# Reading substitutions in a minibinder against RsfS

The binder covered a mixed surface on the ribosomal silencing factor RsfS from Bacillota: a sheet bearing aromatic and aliphatic side chains, with charged residues, loops and a short helical stretch around it. The 83-residue minibinder met this surface mainly through its helices 1 and 3.

Target sequence: MTEASAVRIAKAAARAADDKKADDVQVLKMPEVMAETEYFVICSAETHVQVRTIVDAVVDALAKEGVKPLRQEGGPGNSWILLDFGAVIVHVFLEGDREYYSLERLWADAQPVAWDA

Starting binder sequence: SPPNPYWQLSILLAIAFQMIVEVEKSGEVTEEDREEILSTLREILDVLENKGISERIASAVKEFIIEIGRDNGLQFVVDFIER

The two are predicted to dock like this:
Amino acid sequence: MTEASAVRIAKAAARAADDKKADDVQVLKMPEVMAETEYFVICSAETHVQVRTIVDAVVDALAKEGVKPLRQEGGPGNSWILLDFGAVIVHVFLEGDREYYSLERLWADAQPVAWDA
Amino acid sequence: SPPNPYWQLSILLAIAFQMIVEVEKSGEVTEEDREEILSTLREILDVLENKGISERIASAVKEFIIEIGRDNGLQFVVDFIER
Repeated sequence: MTEASAVRIAKAAARAADDKKADDVQVLKMPEVMAETEYFVICSAETHVQVRTIVDAVVDALAKEGVKPLRQEGGPGNSWILLDFGAVIVHVFLEGDREYYSLERLWADAQPVAWDA
Repeated sequence: SPPNPYWQLSILLAIAFQMIVEVEKSGEVTEEDREEILSTLREILDVLENKGISERIASAVKEFIIEIGRDNGLQFVVDFIER
């Protein structure tokens, strides 16, 4: 996946999550390591049902971009779900757990990317 | 292409977080639980030390794991990271 394609896919995932009323939607450009650049899309939801709705919406939106998930970590009842789309990784947290463990500390070197303009 | 270390770190952190939360919810820590958690933490430390992760992120990840360990009453997690 090219850099221009990766940022476009990350923004599409963010907009899909936002359309389903995900909280605190962020796109982060990860620092280059070993000459690759990847994006994280991070958001939260208040219920497990909403988490699933967001996950489904992201998968559907990226399928329209020709991108399929390689795998998903976490499942029903989990409070941290990870969607692996290759150059784009989507994190969906159940609300409350995310607030206690601020993601800004985990990804201190990542660059925020505007996605809602 | 080779996996991005931040991608590897994210997966390992999600796995470790889930194991710690599940152990706290059950109220019992078996020797198998302990061994699985420590094995995952060793993989995390290997990524932090050997895959080009910045010192700032490495410190934040260690602090995150310590906080999770303390909040879930798993002193062996805290001890492992702080050694």

All structures and outcomes here were computed, so each verdict came from a prediction and not an experiment. Each mutant was made from the running best, initially the starting binder, and compared with it.

## 1. L9I

Binder residue L9, in helix 1, had no steady contact with the target. The prediction for L9I against RsfS was essentially no effect, and leucine stayed. Isoleucine also found no steady partner, which probably explains why exchanging these similar hydrophobic side chains mattered little.

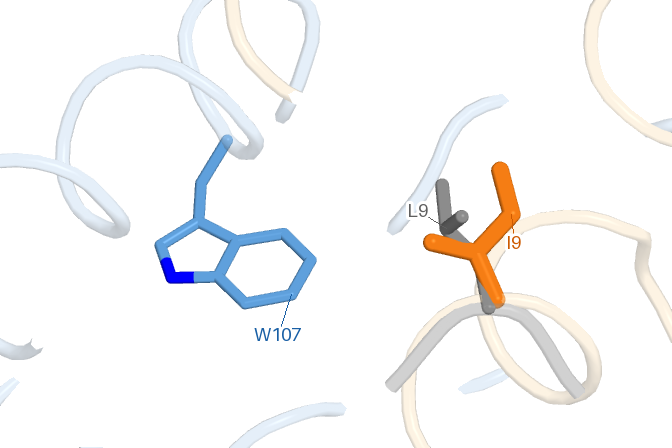
L9I near target W107, with the old side chain in gray, the new one in orange and target residues in blue. Each close-up shows one of several predicted models, with close polar atoms joined by dashes; some don't hold up in repeat predictions, and the text doesn't count them.

## 2. S1Y

At the binder's N-terminus, S1 formed a hydrogen bond to target E36. S1Y appeared beneficial to predicted binding and gave a new running best. Tyrosine only grazed E36, while binder S10 gained contact with target F40 and binder Y6 lost target V33. The tyrosine's own contacts did not explain the gain.

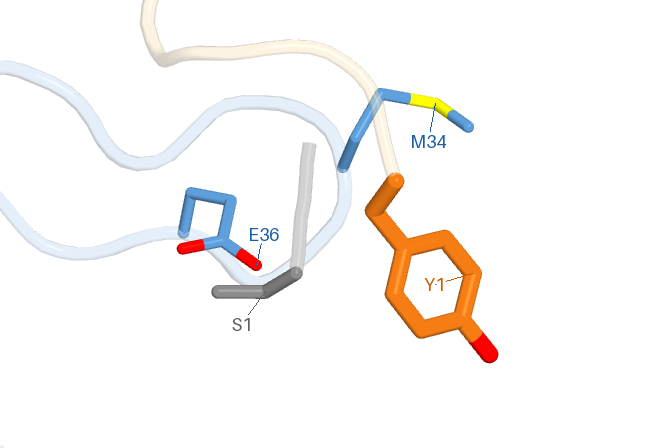
S1Y with target M34 and E36, the old binder overlaid on the new pose.

## 3. N4S

Binder N4, in the loop before helix 1, hydrogen-bonded to the backbone of target P31 and E36 and rested against E38. Relative to the running best, predicted binding deteriorated with N4S, which was dropped. Serine bonded to E38 but not to the backbone. Asparagine's longer amide, with more hydrogen-bonding options, may have secured this loop better.

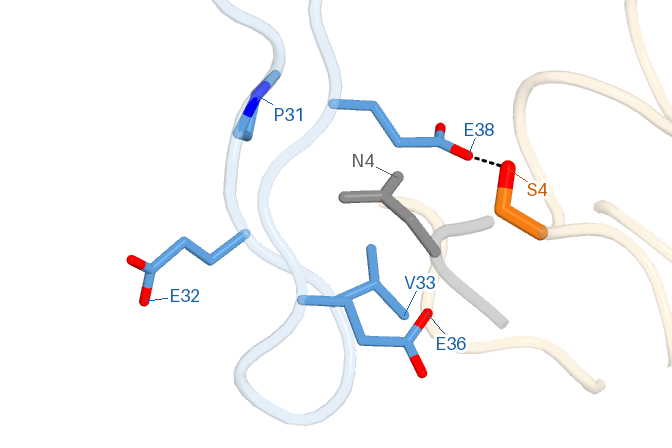
N4S beside target P31, E36 and E38.

## 4. L13I

In helix 1, binder L13 lay against target W80. L13I was computed to be a probable impairment and was not kept. Isoleucine still touched W80, but binder I11 lost target R71 and binder A14 lost target L82. Branching closer to the backbone may have disturbed how the helix sat on the sheet.

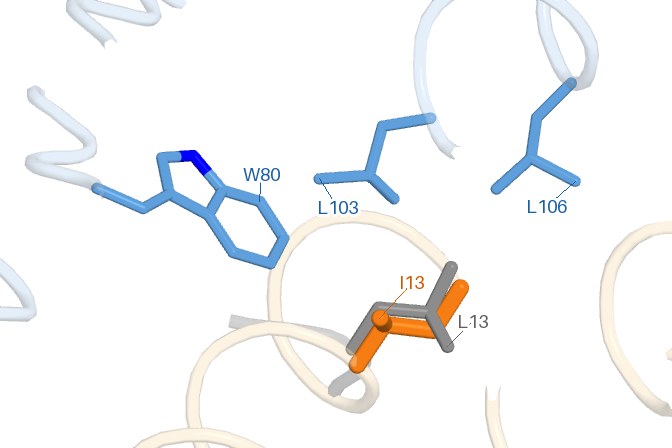
L13I with target W80, L103 and L106.

## 5. I11M + I15R

Both positions lay in helix 1, where I11 touched target R71 and L82, and I15 touched target E73. With the running best as the baseline, I11M + I15R greatly raised predicted affinity, and both substitutions were carried forward.

The pose shifted. Both new side chains met E73, and R15 formed a salt bridge with it. Binder N4 gained a hydrogen bond to target E38, and binder Y6 one to the backbone of target P31, although binder W7 lost its bond to target D84. Arginine plausibly suited an acidic partner better than isoleucine did, and flexible methionine may have eased the shift, but neither was tested alone.

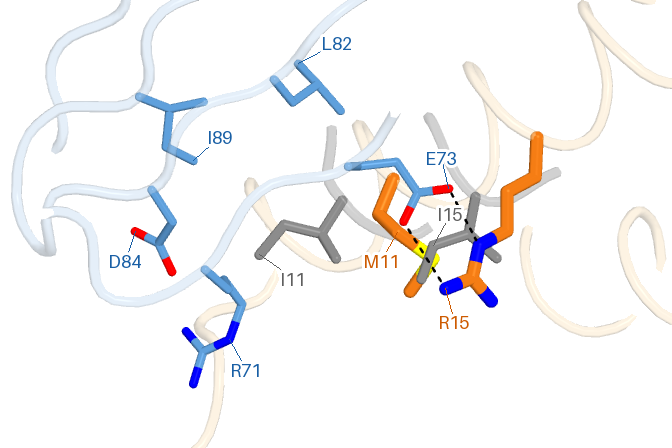
I11M + I15R facing target R71, E73, L82 and D84.

## 6. N4I

Binder N4 now donated a hydrogen bond to target E38. N4I was predicted to be unfavorable, so asparagine remained. Isoleucine leaned on target E32 instead, and binder P5 lost target V33 and M34. Taken with N4S, this suggested that the position benefited from both the polarity and the reach of an amide.

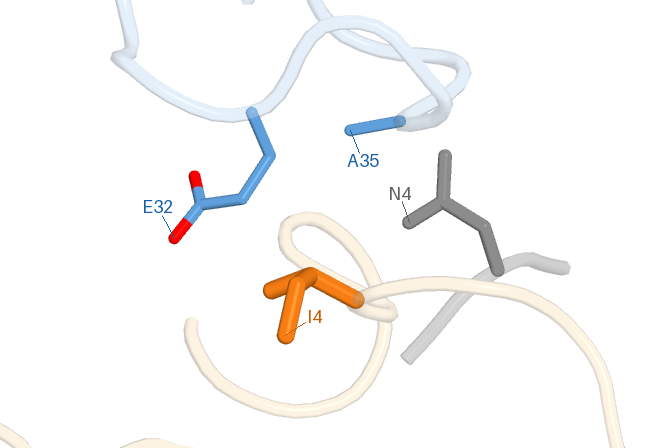
N4I near target E32 and A35, the old binder overlaid on the new pose.

## 7. W7Q + D71E

Binder W7, in helix 1, spread across target R71, Q72, E73, L82, D84 and I89, while binder D71, in helix 3, only brushed target Y101. The pair appeared strongly detrimental to predicted binding and was discarded.

Q7 made hydrogen bonds with target D84 and E38 and still touched I89, whereas E71 had no steady contact. Losing the broad indole face against the sheet was a plausible cause, though the two effects could not be separated.

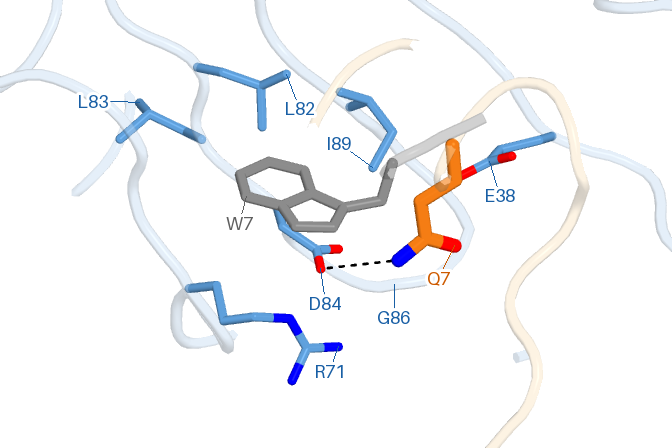
W7Q among target E38, R71, L82, D84 and I89.

## 8. E67R

In helix 3, binder E67 made only glancing contact with target Y101. Relative to the running best, modelled binding deteriorated sharply with E67R, and glutamate stayed. Arginine lay against Y101 and bonded to the backbone of target Y100, but the distant hydrogen bonds from binder N4 and Y6 were lost. A positive charge near target R105 may have unsettled the wider interface.

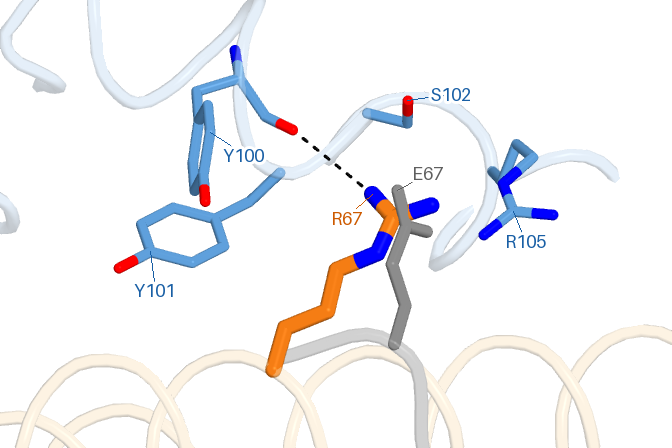
E67R with target Y100, Y101 and R105.

## 9. F17I + E67D

Binder F17, in helix 1, contacted target S79, W80 and Y101, and binder E67 skimmed Y101. The pair was computed to be a probable wash and was not adopted. I17 touched target W80 and Y100, while D67 had no steady partner. Binder F64 and I68 traded aromatic neighbors for target E99. Repacking and the retained negative charge may have cushioned the change, or the substitutions may have offset each other.

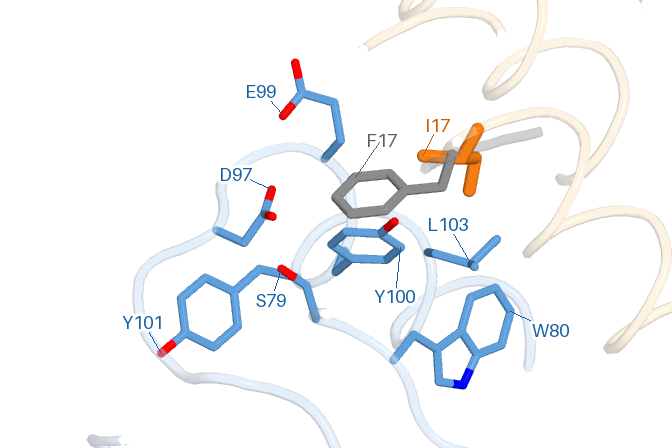
F17I near target S79, W80, Y100 and Y101.

## 10. Y6S

Early in helix 1, binder Y6 nestled among target M30, P31, V33, E38 and F40 and bonded to the P31 backbone. Against the running best, Y6S greatly lowered predicted affinity and was rejected. Serine touched only target T37, and neighboring binder P5 lost target V33 and M34. A small hydroxyl side chain apparently could not replace a ring filling this largely hydrophobic patch.

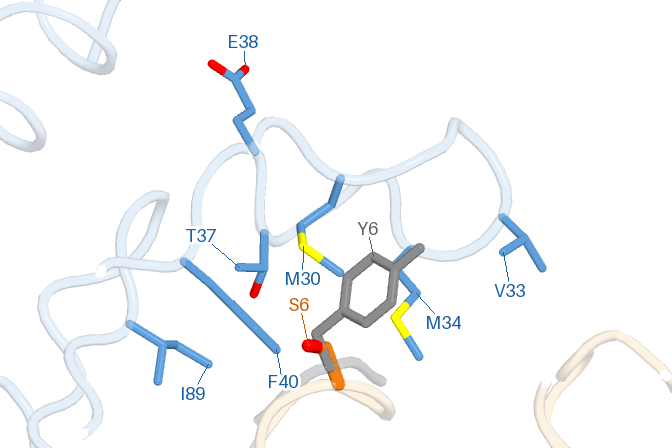
Y6S with target M30, V33, T37, E38 and F40.

## 11. S10W

Binder S10, in helix 1, sat against target L82. The prediction for S10W was unfavorable, and serine was retained. Tryptophan reached target M34, F40 and W107, but the pose shifted and binder N4 and P5 lost their earlier partners. The bulky ring probably made room for itself at its neighbors' expense.

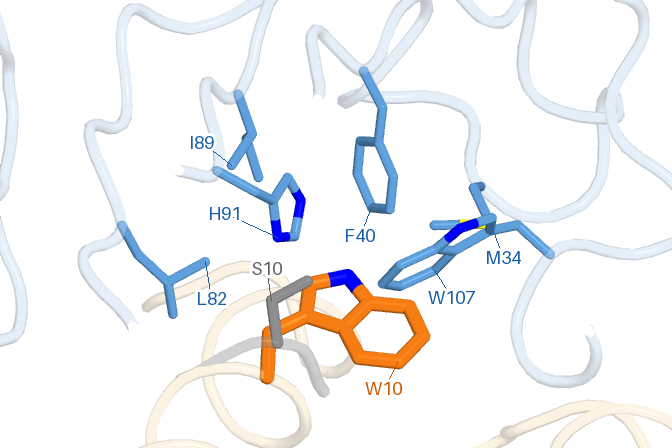
S10W among target M34, F40, L82 and W107.

## 12. I68K

In helix 3, binder I68 rested on target Y101. I68K appeared inconsequential for predicted binding, leaving the running best in place. Lysine scarcely reached target E99, and binder F64 lost target W80 and Y101. The packing at this end of helix 3 therefore seemed to contribute little.

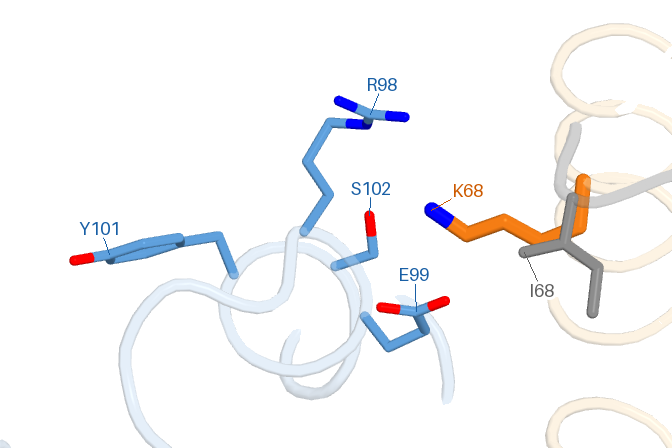
I68K beside target E99 and Y101.

## 13. Y1S

The binder's terminal Y1 now just grazed target R71, and Y1S restored the starting residue. Relative to the running best, predicted binding improved, so serine was carried forward. It made the same marginal contact, leaving the gain unexplained. Opposite substitutions had each helped, one before I11M + I15R and one after, so any preference here may have depended on context.

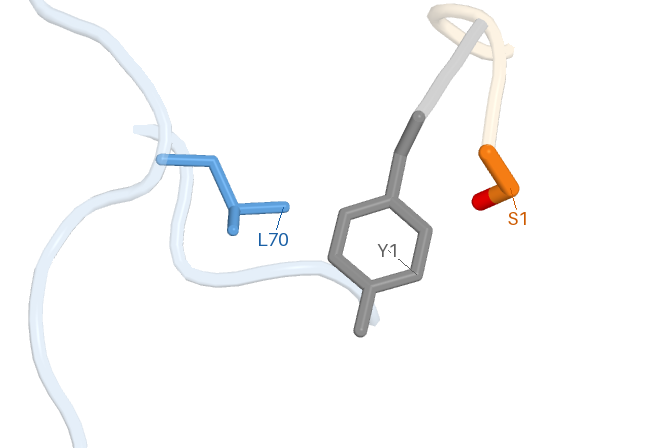
Y1S near target L70.

## 14. I57Q

Binder I57, in helix 3, lay against target P31 and W107. I57Q was a probable wash in the prediction, and isoleucine stayed. Glutamine kept W107 and bonded to the backbone of target L106, a residue that binder V61 now also touched. These gains may have compensated for losing P31.

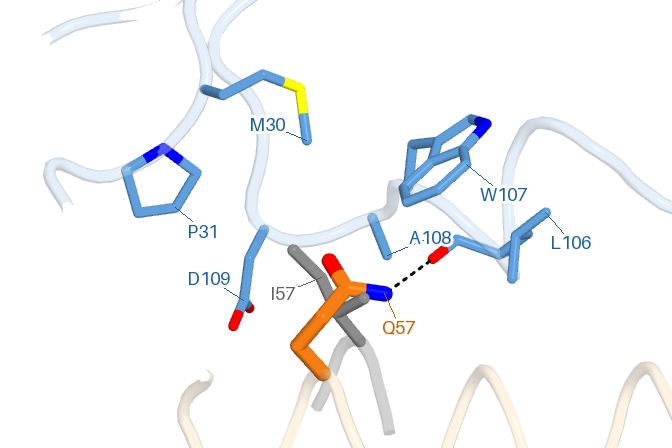
I57Q with target P31, L106 and W107.

## 15. S10T + E67K

Binder S10 touched target L82. Binder E67 now lay on target Y101, close to the like-charged E99, and formed a salt bridge with R105. With the running best as the baseline, the pair sharply lowered computed affinity and was discarded.

T10 contacted target F40 and H91 and bonded to W107, while K67 engaged target Y100 and Y101. Binder N4 and Y6 again lost their hydrogen bonds. The resemblance to E67R suggested that charge reversal was costly, although threonine could also have contributed.

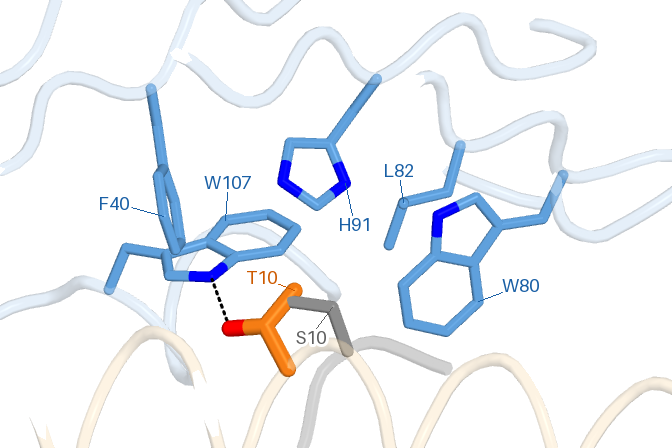
S10T among target F40, L82, H91 and W107.

## 16. A14I

In helix 1, the methyl group of binder A14 met target W80. A14I was predicted to be unfavorable and was dropped. Isoleucine added target E73 and L82, but binder F17 lost target S79, and binder Q18 lost its hold on target N78 and S79. The extra bulk may have propped the helix away from that loop.

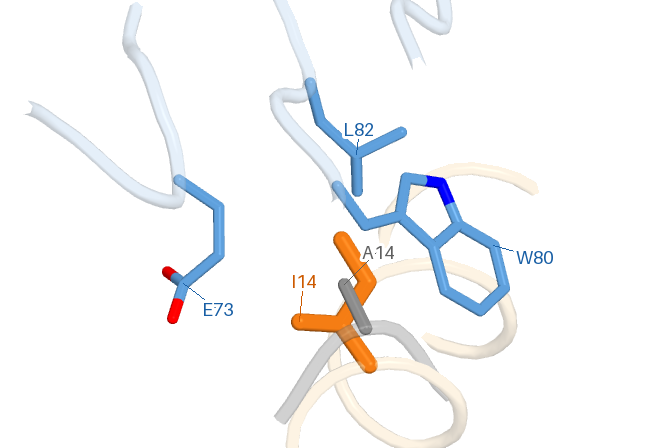
A14I facing target E73, W80 and L82.

## 17. I57T

Binder I57 still spanned target P31 and W107. I57T appeared highly detrimental to modelled binding and was not kept. Threonine retained only W107. Since glutamine had been tolerated, polarity alone was an unlikely cause. Threonine was probably too short either to touch P31 or to make a compensating backbone bond.

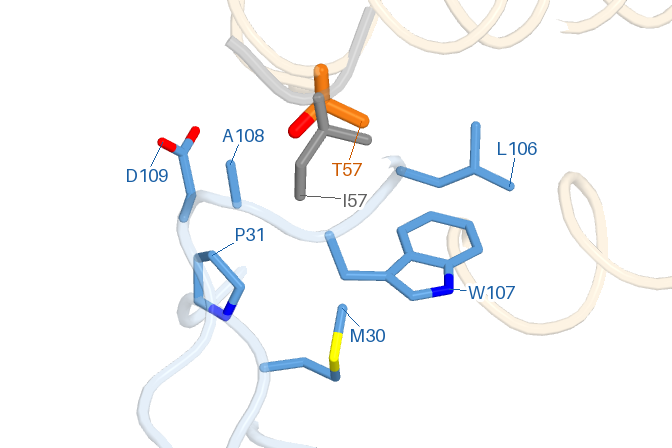
I57T with target P31, L106 and W107.

## 18. K51L

Binder K51, in a loop, lightly brushed target V33. Relative to the running best, predicted binding deteriorated with K51L, so lysine remained. Leucine only skimmed target V33 and M34, while binder E67 and D71 lost contact with target Y101. The local contacts offered no clear explanation.

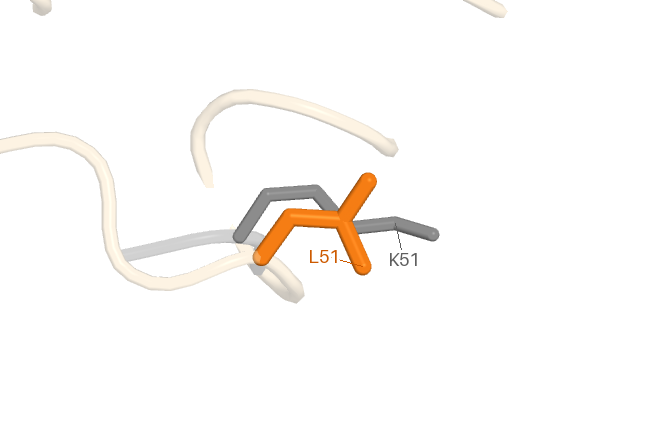
K51L, with no target residue close enough to be drawn.

## What RsfS wants from a binder

The overall best was mutant 13, whose predicted binding was far better than that of the starting design, with a confidently modelled interface. Because position 1 had returned to serine, it differed from the start only by I11M + I15R.

Final binder sequence: SPPNPYWQLSMLLARAFQMIVEVEKSGEVTEEDREEILSTLREILDVLENKGISERIASAVKEFIIEIGRDNGLQFVVDFIER

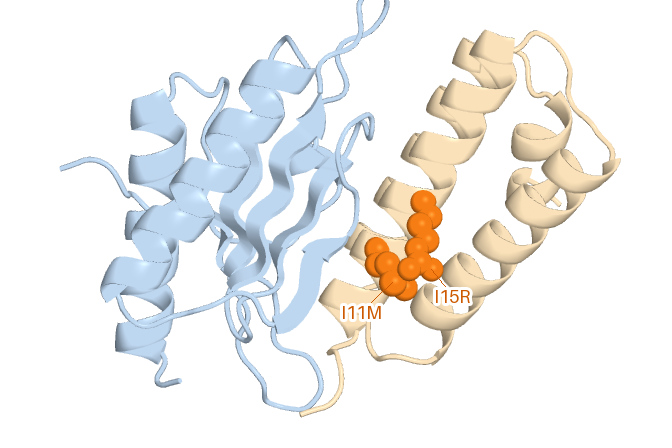
The final complex, with RsfS in pale blue, the binder in pale orange and the side chains that differ from the start as orange spheres.

The predictions favored an interface carried by helix 1 and the loop before it. That meant an amide at binder position 4 for target E38, tyrosine at 6 for the patch around target P31 and F40, and probably tryptophan at 7 across the sheet. Methionine at 11 and arginine at 15 were favored as a pair opposite target E73. Small side chains suited positions 10 and 14, and leucine suited 13 beside target W80.

In helix 3, the predictions favored a side chain at 57 with the reach of isoleucine or glutamine, and an acidic residue at 67 near target R105. They also preferred lysine to leucine at loop position 51. Positions 9 and 68 tolerated the substitutions tried, as did 17 within a pair, while position 1 showed no consistent preference.

The changes to avoid were shrinking the aromatic anchors at 6 and probably 7, crowding 10 or 14, shortening 57 and placing a positive charge at 67. New local contacts often failed to improve predicted binding when established ones were lost elsewhere.